# Tuning a nanobody against a PWWP domain

The target is a PWWP domain-containing protein from Pancrustacea, and this sequence may be just one domain of it: MTEGYKLGDLVWAKMKGFSPWPGRVSIPTPELKHPKKGMSVQCIYFFGTNNYAWIEEHNIKPYQEHKEQLIKSSKSAAFKEACNQIEDYIVHPEVR

The starting binder is a 117-residue nanobody: QVQLQESGGGLVQAGGSLRLSCAASGSGIKLDSMGWYRQAPGKQRELVAVIFGSLTNYADSVKGRFTISRDNAKNTVYLQMDSLRPEDTAVYYCNAESFILRPKEYWGQGTQVTVSS

Here is the predicted structure of the unmutated complex.
Amino acid sequence: MTEGYKLGDLVWAKMKGFSPWPGRVSIPTPELKHPKKGMSVQCIYFFGTNNYAWIEEHNIKPYQEHKEQLIKSSKSAAFKEACNQIEDYIVHPEVR
Amino acid sequence: QVQLQESGGGLVQAGGSLRLSCAASGSGIKLDSMGWYRQAPGKQRELVAVIFGSLTNYADSVKGRFTISRDNAKNTVYLQMDSLRPEDTAVYYCNAESFILRPKEYWGQGTQVTVSS
């Protein structure tokens, strides 16, 4: 079922204390610690904040399939900006 | 092993301010998120504030009065509490998570904040 996310996949990532957050599967930065062998994690770039973090796959959902409900998860300015950024990225995907 | 130690609690008059600190000790381990929860007598523990990178989130009841900040070099999170009200009286707990380590979540022992009318 979660057979794999691929580099560049757009997702929602769940973190404790925050609404599900828009992100993209990314290559980890050199500064990011490597996960232990056997962990089911993906490196996620978080729109709006430019953070990278390893997120467990069970805390990730495909972006487009869940957008209708999850884009309403928060009214915060930061969340709305992050959502604007991923939507702009979808239209202008030339940035890597 | 990571241990969290809170400080800065105490007794203060309504309208006053306190600054809580929570230092992670024994770590060579990067903590991904840090935050504050509180529990008043007879109530469930509730989120007060959480910080992850530049991203913050606050309970509605404290927005505009409380500010979370973090010093990554010291592995320390702070909660500046201004315009305190008697309703803010609670034990305040530090929380931290590492997204790739086990255990994933760490809690401090709590620090009492008492706001007198």

Residues are numbered sequentially along each chain, not by an antibody scheme. All structures and outcomes here are computed, with each change judged by its predicted interface rather than by experiment.

In the starting model, the binder's CDR2 loop lies against target Met15, Gly17, Phe18 and Trp21, reaching Thr49 and Asn51. CDR3 covers the target strand from Ala53 to Glu56 and the loop around Lys33. Target Lys16 meets both CDR3 and framework Tyr37.

Each candidate applies one or more swaps to the running best, which is initially the starting design.

## 1. Ile29Thr/Leu55Gly/Glu97Arg

In CDR1, Ile29 only grazes target Lys33. Leu55 in CDR2 rests on target Phe18, Trp21 and Thr49, and Glu97 in CDR3 lies against target Lys16.

The candidate ranks far worse, and the model cannot place it with confidence. Glycine removes a hydrophobic side chain from an aromatic patch, while arginine brings positive charge next to a lysine. Either could be responsible.

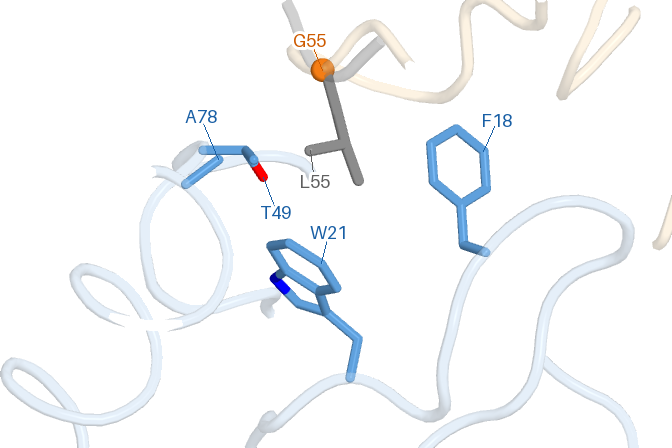
Leu55Gly, overlaid on the earlier pose near target Phe18, Trp21 and Thr49, with the old side chain gray, the new one orange and target residues blue. Throughout, dashed lines are the polar contacts of just the one model drawn; the text counts only contacts that most of the models share.

## 2. Ile100Val/Arg102Gly

Both swaps are in CDR3. Ile100 contacts target Lys33, Pro35, Met39 and Trp54, and Arg102 forms a salt bridge with target Glu56.

Together they are predicted to weaken binding. The pose shifts: Val100 packs against Lys33 and hydrogen-bonds to its backbone, but Gly102 only brushes Met39 and Trp54, and binder Phe99 loses target Met15. Smaller side chains and a more flexible loop may cover this surface less well.

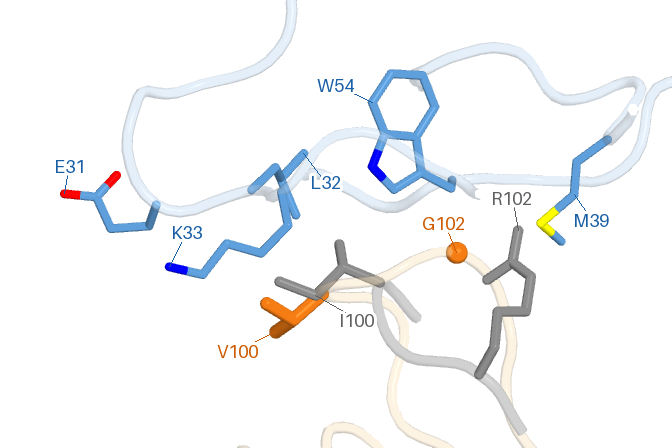
Ile100Val/Arg102Gly near target Lys33, Met39 and Trp54, with the old binder overlaid on the new pose.

## 3. Phe52Ile/Leu55Ile

Phe52 in CDR2 sits among target Met15, Phe18, Phe46, Asn51 and Ala53, with a backbone hydrogen bond to Asn51. Nearby, Leu55 covers target Phe18, Trp21 and Thr49.

This pair ranks worse and yields no reliable pose. Isoleucine keeps both positions hydrophobic, so shape is the likelier problem: it branches close to the backbone and lacks phenylalanine's flat face.

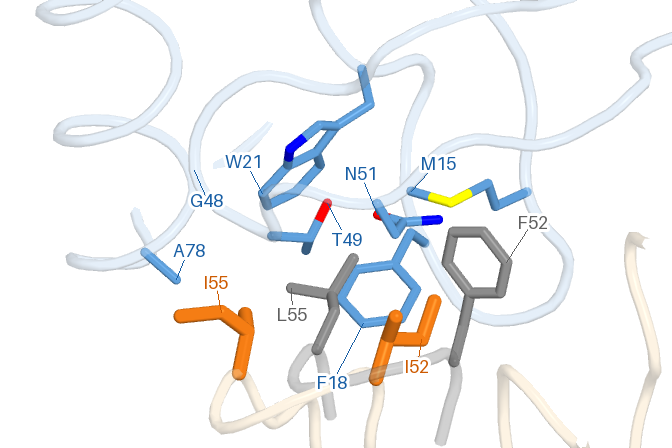
Phe52Ile/Leu55Ile beside target Met15, Phe18, Trp21 and Asn51.

## 4. Val50Ile/Leu55Phe

Val50 in CDR2 lies on target Gly17 and Phe18, and Leu55 touches that same phenylalanine, along with Trp21 and Thr49.

Predicted binding weakens sharply, and the binder's placement becomes uncertain. Both replacements add bulk around Phe18, where there may be little room to spare.

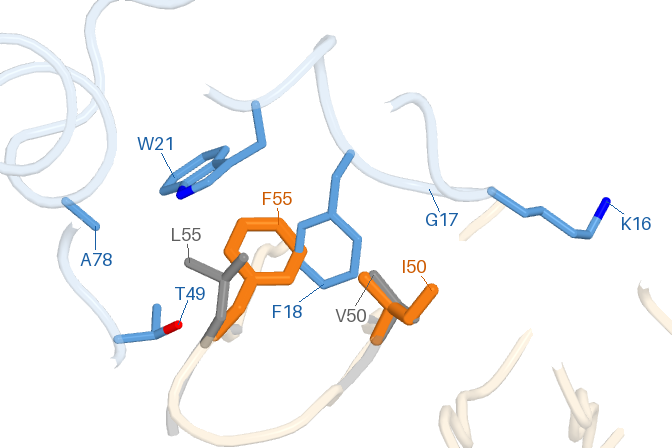
Val50Ile/Leu55Phe overlaid on the earlier pose, near target Gly17, Phe18 and Trp21.

## 5. Leu55Ile/Asn57Thr

Leu55, on the target's Phe18 and Trp21 patch, changes together with Asn57, which hydrogen-bonds to the backbone of target Gly17 and leans on Phe18.

The result ranks far worse, with no dependable model of the complex. Threonine is shorter than asparagine and may not reach the Gly17 backbone, though the isoleucine could also contribute.

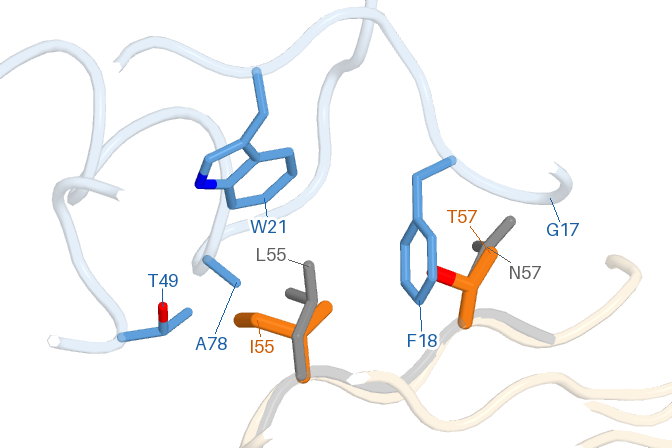
Leu55Ile/Asn57Thr overlaid on the earlier pose, near target Gly17, Phe18 and Trp21.

## 6. Phe99Tyr/Leu101Glu/Arg102Trp

In CDR3, Phe99 contacts target Met15, Ala53, Trp54 and Ile55. Leu101 has no consistent partner, and Arg102 pairs with target Glu56.

The three swaps are predicted to strengthen binding, and they carry forward into a new running best. Tyr99 keeps Met15, Trp54 and Ile55, Glu101 forms a salt bridge with target Lys36, and Trp102 settles on target Met39. Binder Ile100 also gains a backbone hydrogen bond with Lys36.

An acid suits this lysine-rich target loop, and tryptophan offers methionine a broad nonpolar face. No single swap can take the credit, but the arginine's salt bridge appears dispensable in this combination.

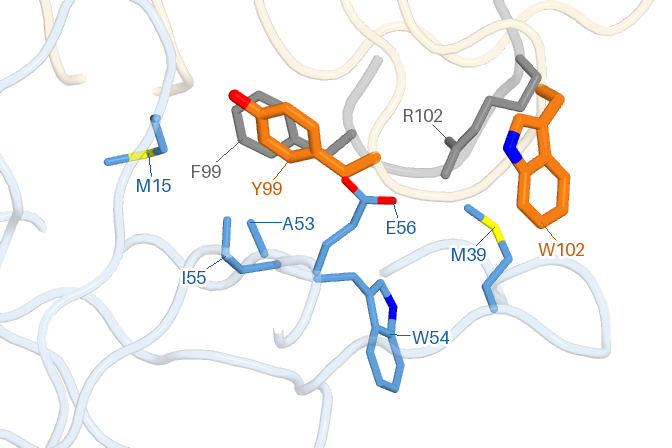
Phe99Tyr and Arg102Trp with target Met15, Met39, Trp54 and Glu56.

## 7. Val50Tyr/Thr56Val

Back in CDR2, Val50 sits against target Gly17 and Phe18, while Thr56 barely reaches Phe18.

The ranking falls steeply, and no convincing pose emerges. A tyrosine ring may be too large for a spot so close to the target's backbone, although the loss of Thr56's hydroxyl cannot be ruled out as a cause.

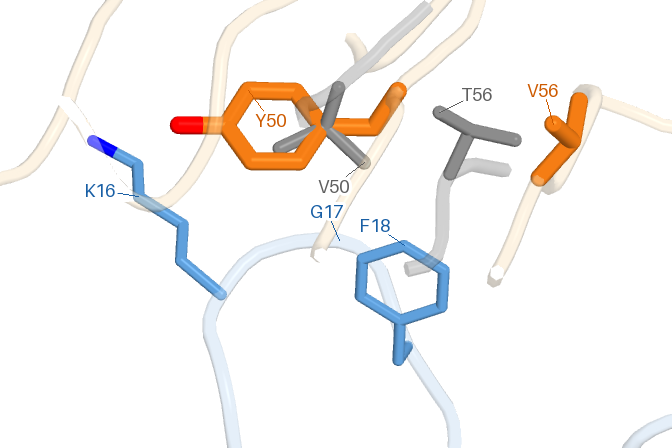
Val50Tyr/Thr56Val next to target Lys16, Gly17 and Phe18.

## 8. Ser54Ala/Glu101Arg

Ser54 in CDR2 hydrogen-bonds to the backbone of target Thr49. Glu101 holds the salt bridge with target Lys36.

Binding is predicted to be much weaker, and the model finds no pose it trusts. Alanine cannot make the serine's bond, and arginine turns a charge attraction into a likely repulsion. Both are plausible costs.

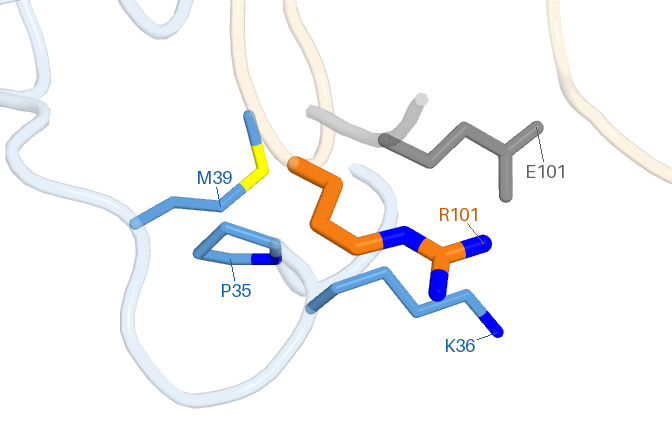
Glu101Arg overlaid on the earlier pose, near target Pro35, Lys36 and Met39.

## 9. Glu97Val

Glu97 packs against target Lys16 but, despite their opposite charges, makes no salt bridge with it.

This single swap ranks better and joins the running best. Val97 still contacts Lys16, and the pose shifts. Binder Asn95 now meets that lysine too, while Tyr99 hydrogen-bonds to the Lys16 backbone and pairs backbone to backbone with target Trp54. Some contacts go, including those of binder Phe52 with target Phe46 and Ala53.

Lysine has a long hydrocarbon stem beneath its charged tip. Valine probably suits that stem and avoids the cost of burying an unpaired acid.

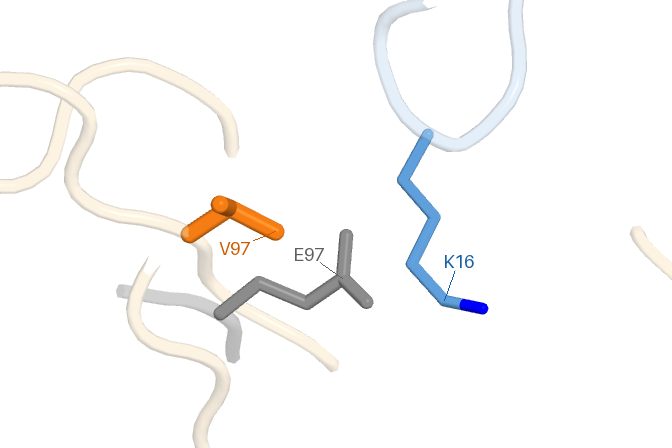
Glu97Val beside target Lys16.

## 10. Leu55Met/Pro103Trp

In the current pose, Leu55 touches target Phe18 and Trp21. Pro103 in CDR3 rests on target Trp54 and Glu56.

The candidate ranks far worse. Both new residues actually touch more: Met55 adds target Met15 and Thr49, and Trp103 adds target Val41 and Ile55. However, binder Asn95 and Val97 let go of target Lys16, and Tyr99 loses its backbone bond with Trp54. The added contacts may come at the price of pulling CDR3 out of position.

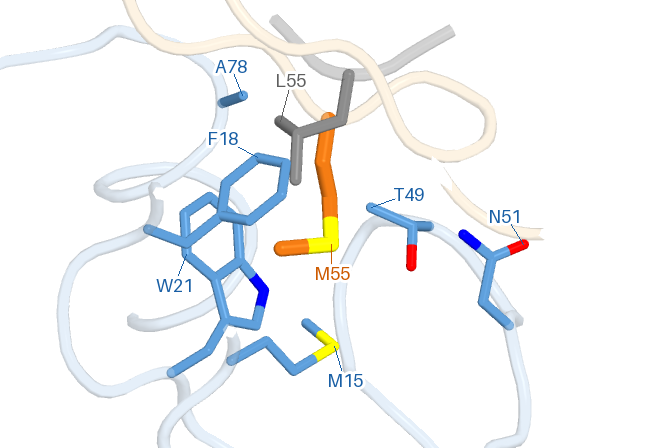
Leu55Met among target Met15, Phe18, Trp21 and Thr49.

## 11. Val50Ser/Asn95Ser/Tyr99Trp

Val50 covers target Gly17 and Phe18, and Asn95 contacts target Lys16. Tyr99 packs against target Met15, Ala53 and Ile55 and hydrogen-bonds to the backbones of Lys16 and Trp54.

A large drop in predicted binding follows, leaving the pose unresolved. The serines offer less packing surface, and tryptophan lacks tyrosine's hydroxyl while needing more room. Their separate effects cannot be told apart.

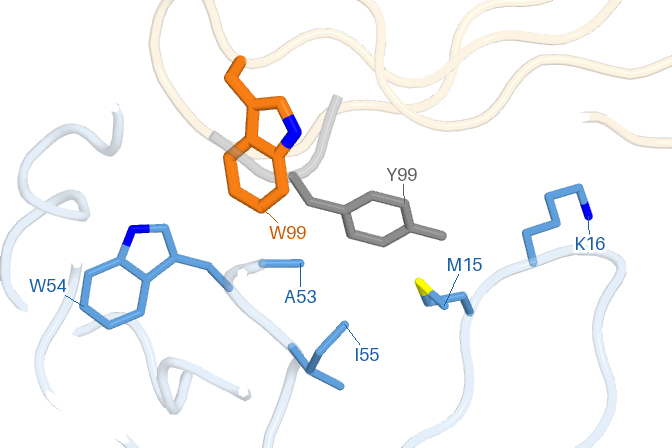
Tyr99Trp overlaid on the earlier pose, near target Met15, Lys16, Ala53 and Trp54.

## 12. Val50Ile/Leu55Tyr

These two CDR2 residues flank target Phe18, with Val50 also touching Gly17 and Leu55 also touching Trp21.

The design ranks worse. Ile50 keeps the valine's partners, whereas Tyr55 retains Trp21 and reaches target Thr49 and Ala78 but leaves Phe18. As in candidate 4, isoleucine at 50 with a ring at 55 may fit around Phe18 less well than the original pair.

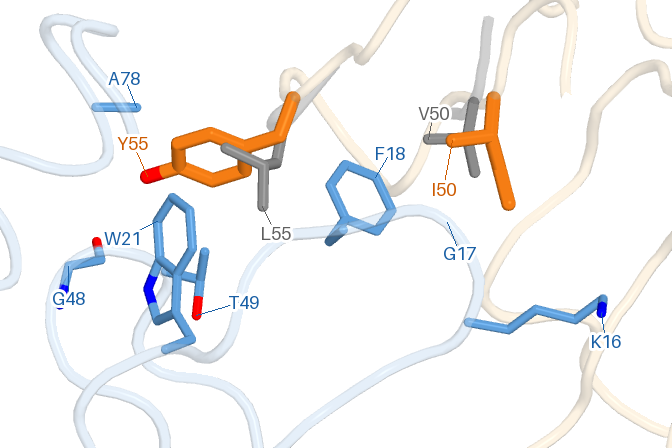
Val50Ile/Leu55Tyr with target Gly17, Phe18, Trp21, Thr49 and Ala78.

## 13. Thr56Val/Glu101Ile

Thr56 lies at the fringe of target Phe18. Glu101, in the present pose, rests against target Lys33.

These swaps are predicted to weaken binding. Val56 and Ile101 touch the same residues as their predecessors, so the contacts do not explain the result. Losing a negative charge near the target's lysines is one possibility.

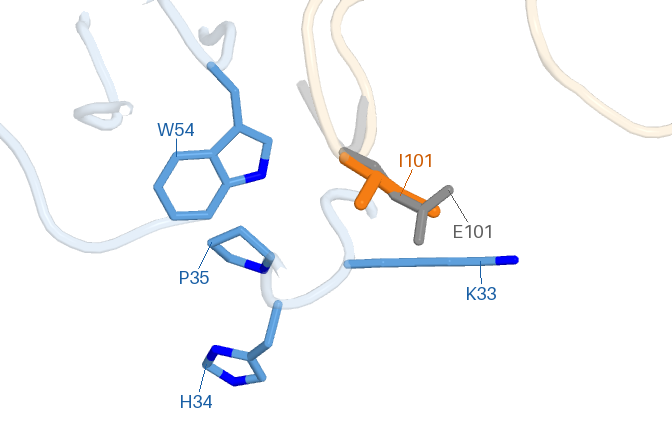
Glu101Ile near target Lys33, His34 and Pro35.

## 14. Phe52Trp/Ile100Leu

Phe52 now contacts target Met15, Phe18 and Asn51. Ile100 packs against target Lys33, and its backbone hydrogen-bonds to both Lys33 and Trp54.

The pair ranks better, and both swaps enter the running best. Trp52 keeps the phenylalanine's partners and extends to target Ala53. Leu100 preserves the backbone bonds and adds target Leu32. Each seems to fill a little more nonpolar space without displacing anything, though neither is tested alone.

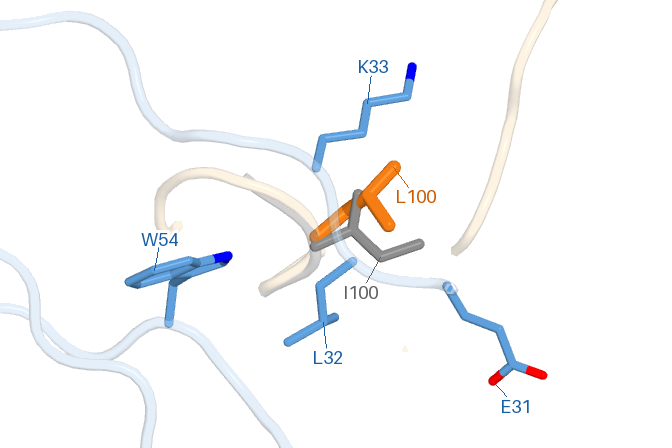
Ile100Leu with target Leu32, Lys33 and Trp54.

## 15. Tyr99Pro

Tyr99 lies on target Met15, Ala53 and Ile55, with hydrogen bonds to the backbones of Lys16 and Trp54.

Predicted binding becomes far weaker. Pro99 only skims target Leu32, Tyr52 and Trp54. Binder Leu100 also loses its bond to Trp54, and Pro103 comes off target Glu56. Proline has neither an aromatic ring nor a backbone NH to donate, so it probably disrupts both the packing and the pairing with the target strand.

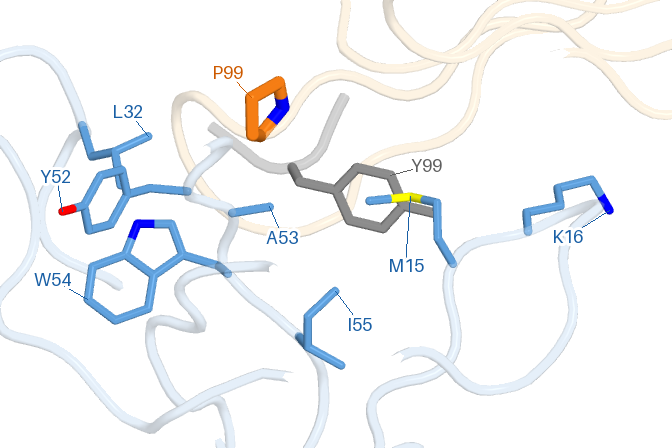
Tyr99Pro near target Met15, Lys16, Ala53 and Trp54.

## 16. Pro103Val

Pro103 sits against target Trp54 and Glu56.

With valine here, the design ranks worse. Val103 keeps Glu56 but loses Trp54. Proline packs well on aromatic rings and restrains a loop's shape, and the valine here, like the tryptophan in candidate 10, gives up that restraint.

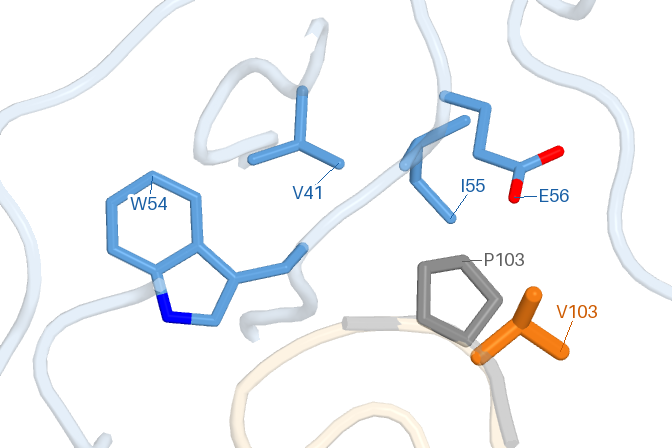
Pro103Val beside target Trp54 and Glu56.

## 17. Val97Ala/Tyr99Lys

Both positions engage target Lys16, Val97 by packing and Tyr99 by a hydrogen bond. Tyr99 also covers target Met15, Ala53 and Ile55.

This combination ranks far worse, and the model cannot settle on a pose. Alanine likely leaves more of Lys16 uncovered, while the new lysine puts a positive charge near it, on a largely nonpolar patch.

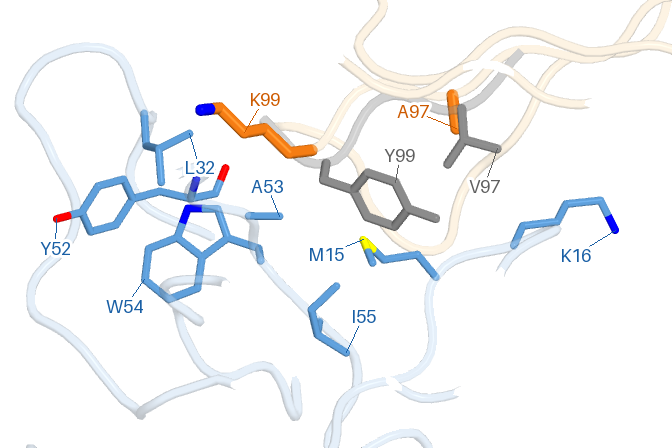
Val97Ala/Tyr99Lys overlaid on the earlier pose, near target Met15, Lys16, Ala53 and Ile55.

## 18. Trp52Tyr/Leu100Phe

Trp52 spans target Met15, Phe18, Asn51 and Ala53. Leu100 contacts target Leu32 and Lys33, with backbone bonds to Lys33 and Trp54.

The predicted effect is weaker binding. Tyr52 on the binder hydrogen-bonds to Asn51 but no longer reaches Ala53, while Phe100 keeps the leucine's contacts and adds target Glu31. The lost Ala53 packing may matter, but the contacts give no clear explanation.

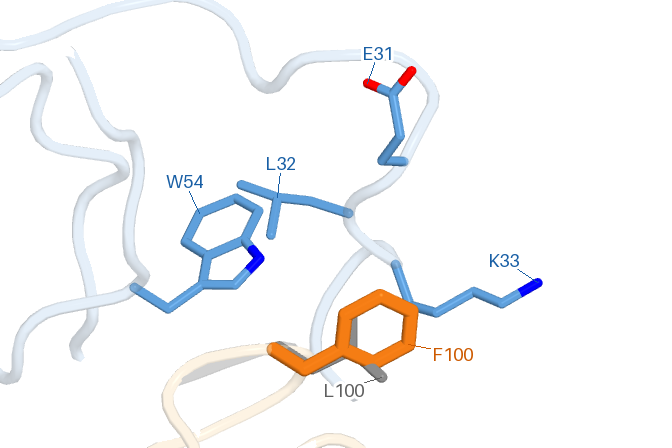
Leu100Phe with target Glu31, Leu32, Lys33 and Trp54.

## What this target wants

The overall best is candidate 14, which carries Phe52Trp/Glu97Val/Phe99Tyr/Ile100Leu/Leu101Glu/Arg102Trp. It ranks far better than the start and has a confidently predicted interface.

Its sequence is: QVQLQESGGGLVQAGGSLRLSCAASGSGIKLDSMGWYRQAPGKQRELVAVIWGSLTNYADSVKGRFTISRDNAKNTVYLQMDSLRPEDTAVYYCNAVSYLEWPKEYWGQGTQVTVSS

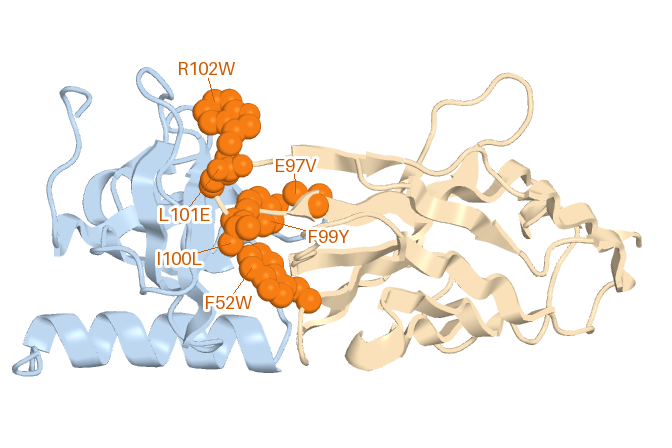
The final complex, with the target pale blue, the binder pale orange and side chains that differ from the start as orange spheres.

In CDR2, the predictions favor a close fit around target Phe18: compact Val50, a large aromatic at 52, Leu55 against target Trp21, and Asn57 bonded to the target's Gly17 backbone. Every candidate that changes 50 or 55 ranks lower, though always with other swaps present.

Around target Lys16, they favor a small hydrophobic side chain at 97, with valine the one gain traced to a single swap. Binder Tyr37, Asn95 and Trp107 also pack on this lysine, and Glu105 supplies the salt bridge.

Along the target's Trp54 strand, the preferred CDR3 has tyrosine at 99 and leucine at 100, both hydrogen-bonding through their backbones. It continues with an acid at 101 near target Lys33, tryptophan at 102 over target Met39, Val41 and Glu56, and proline at 103.

The predictions argue against proline at 99 and against replacing Pro103. With less certainty, they also disfavor positive charge at 97, 99 or 101 and extra bulk at 50 or 55. Added contacts appear worthwhile only when the hold on target Lys16 and the backbone pairing with Trp54 survive.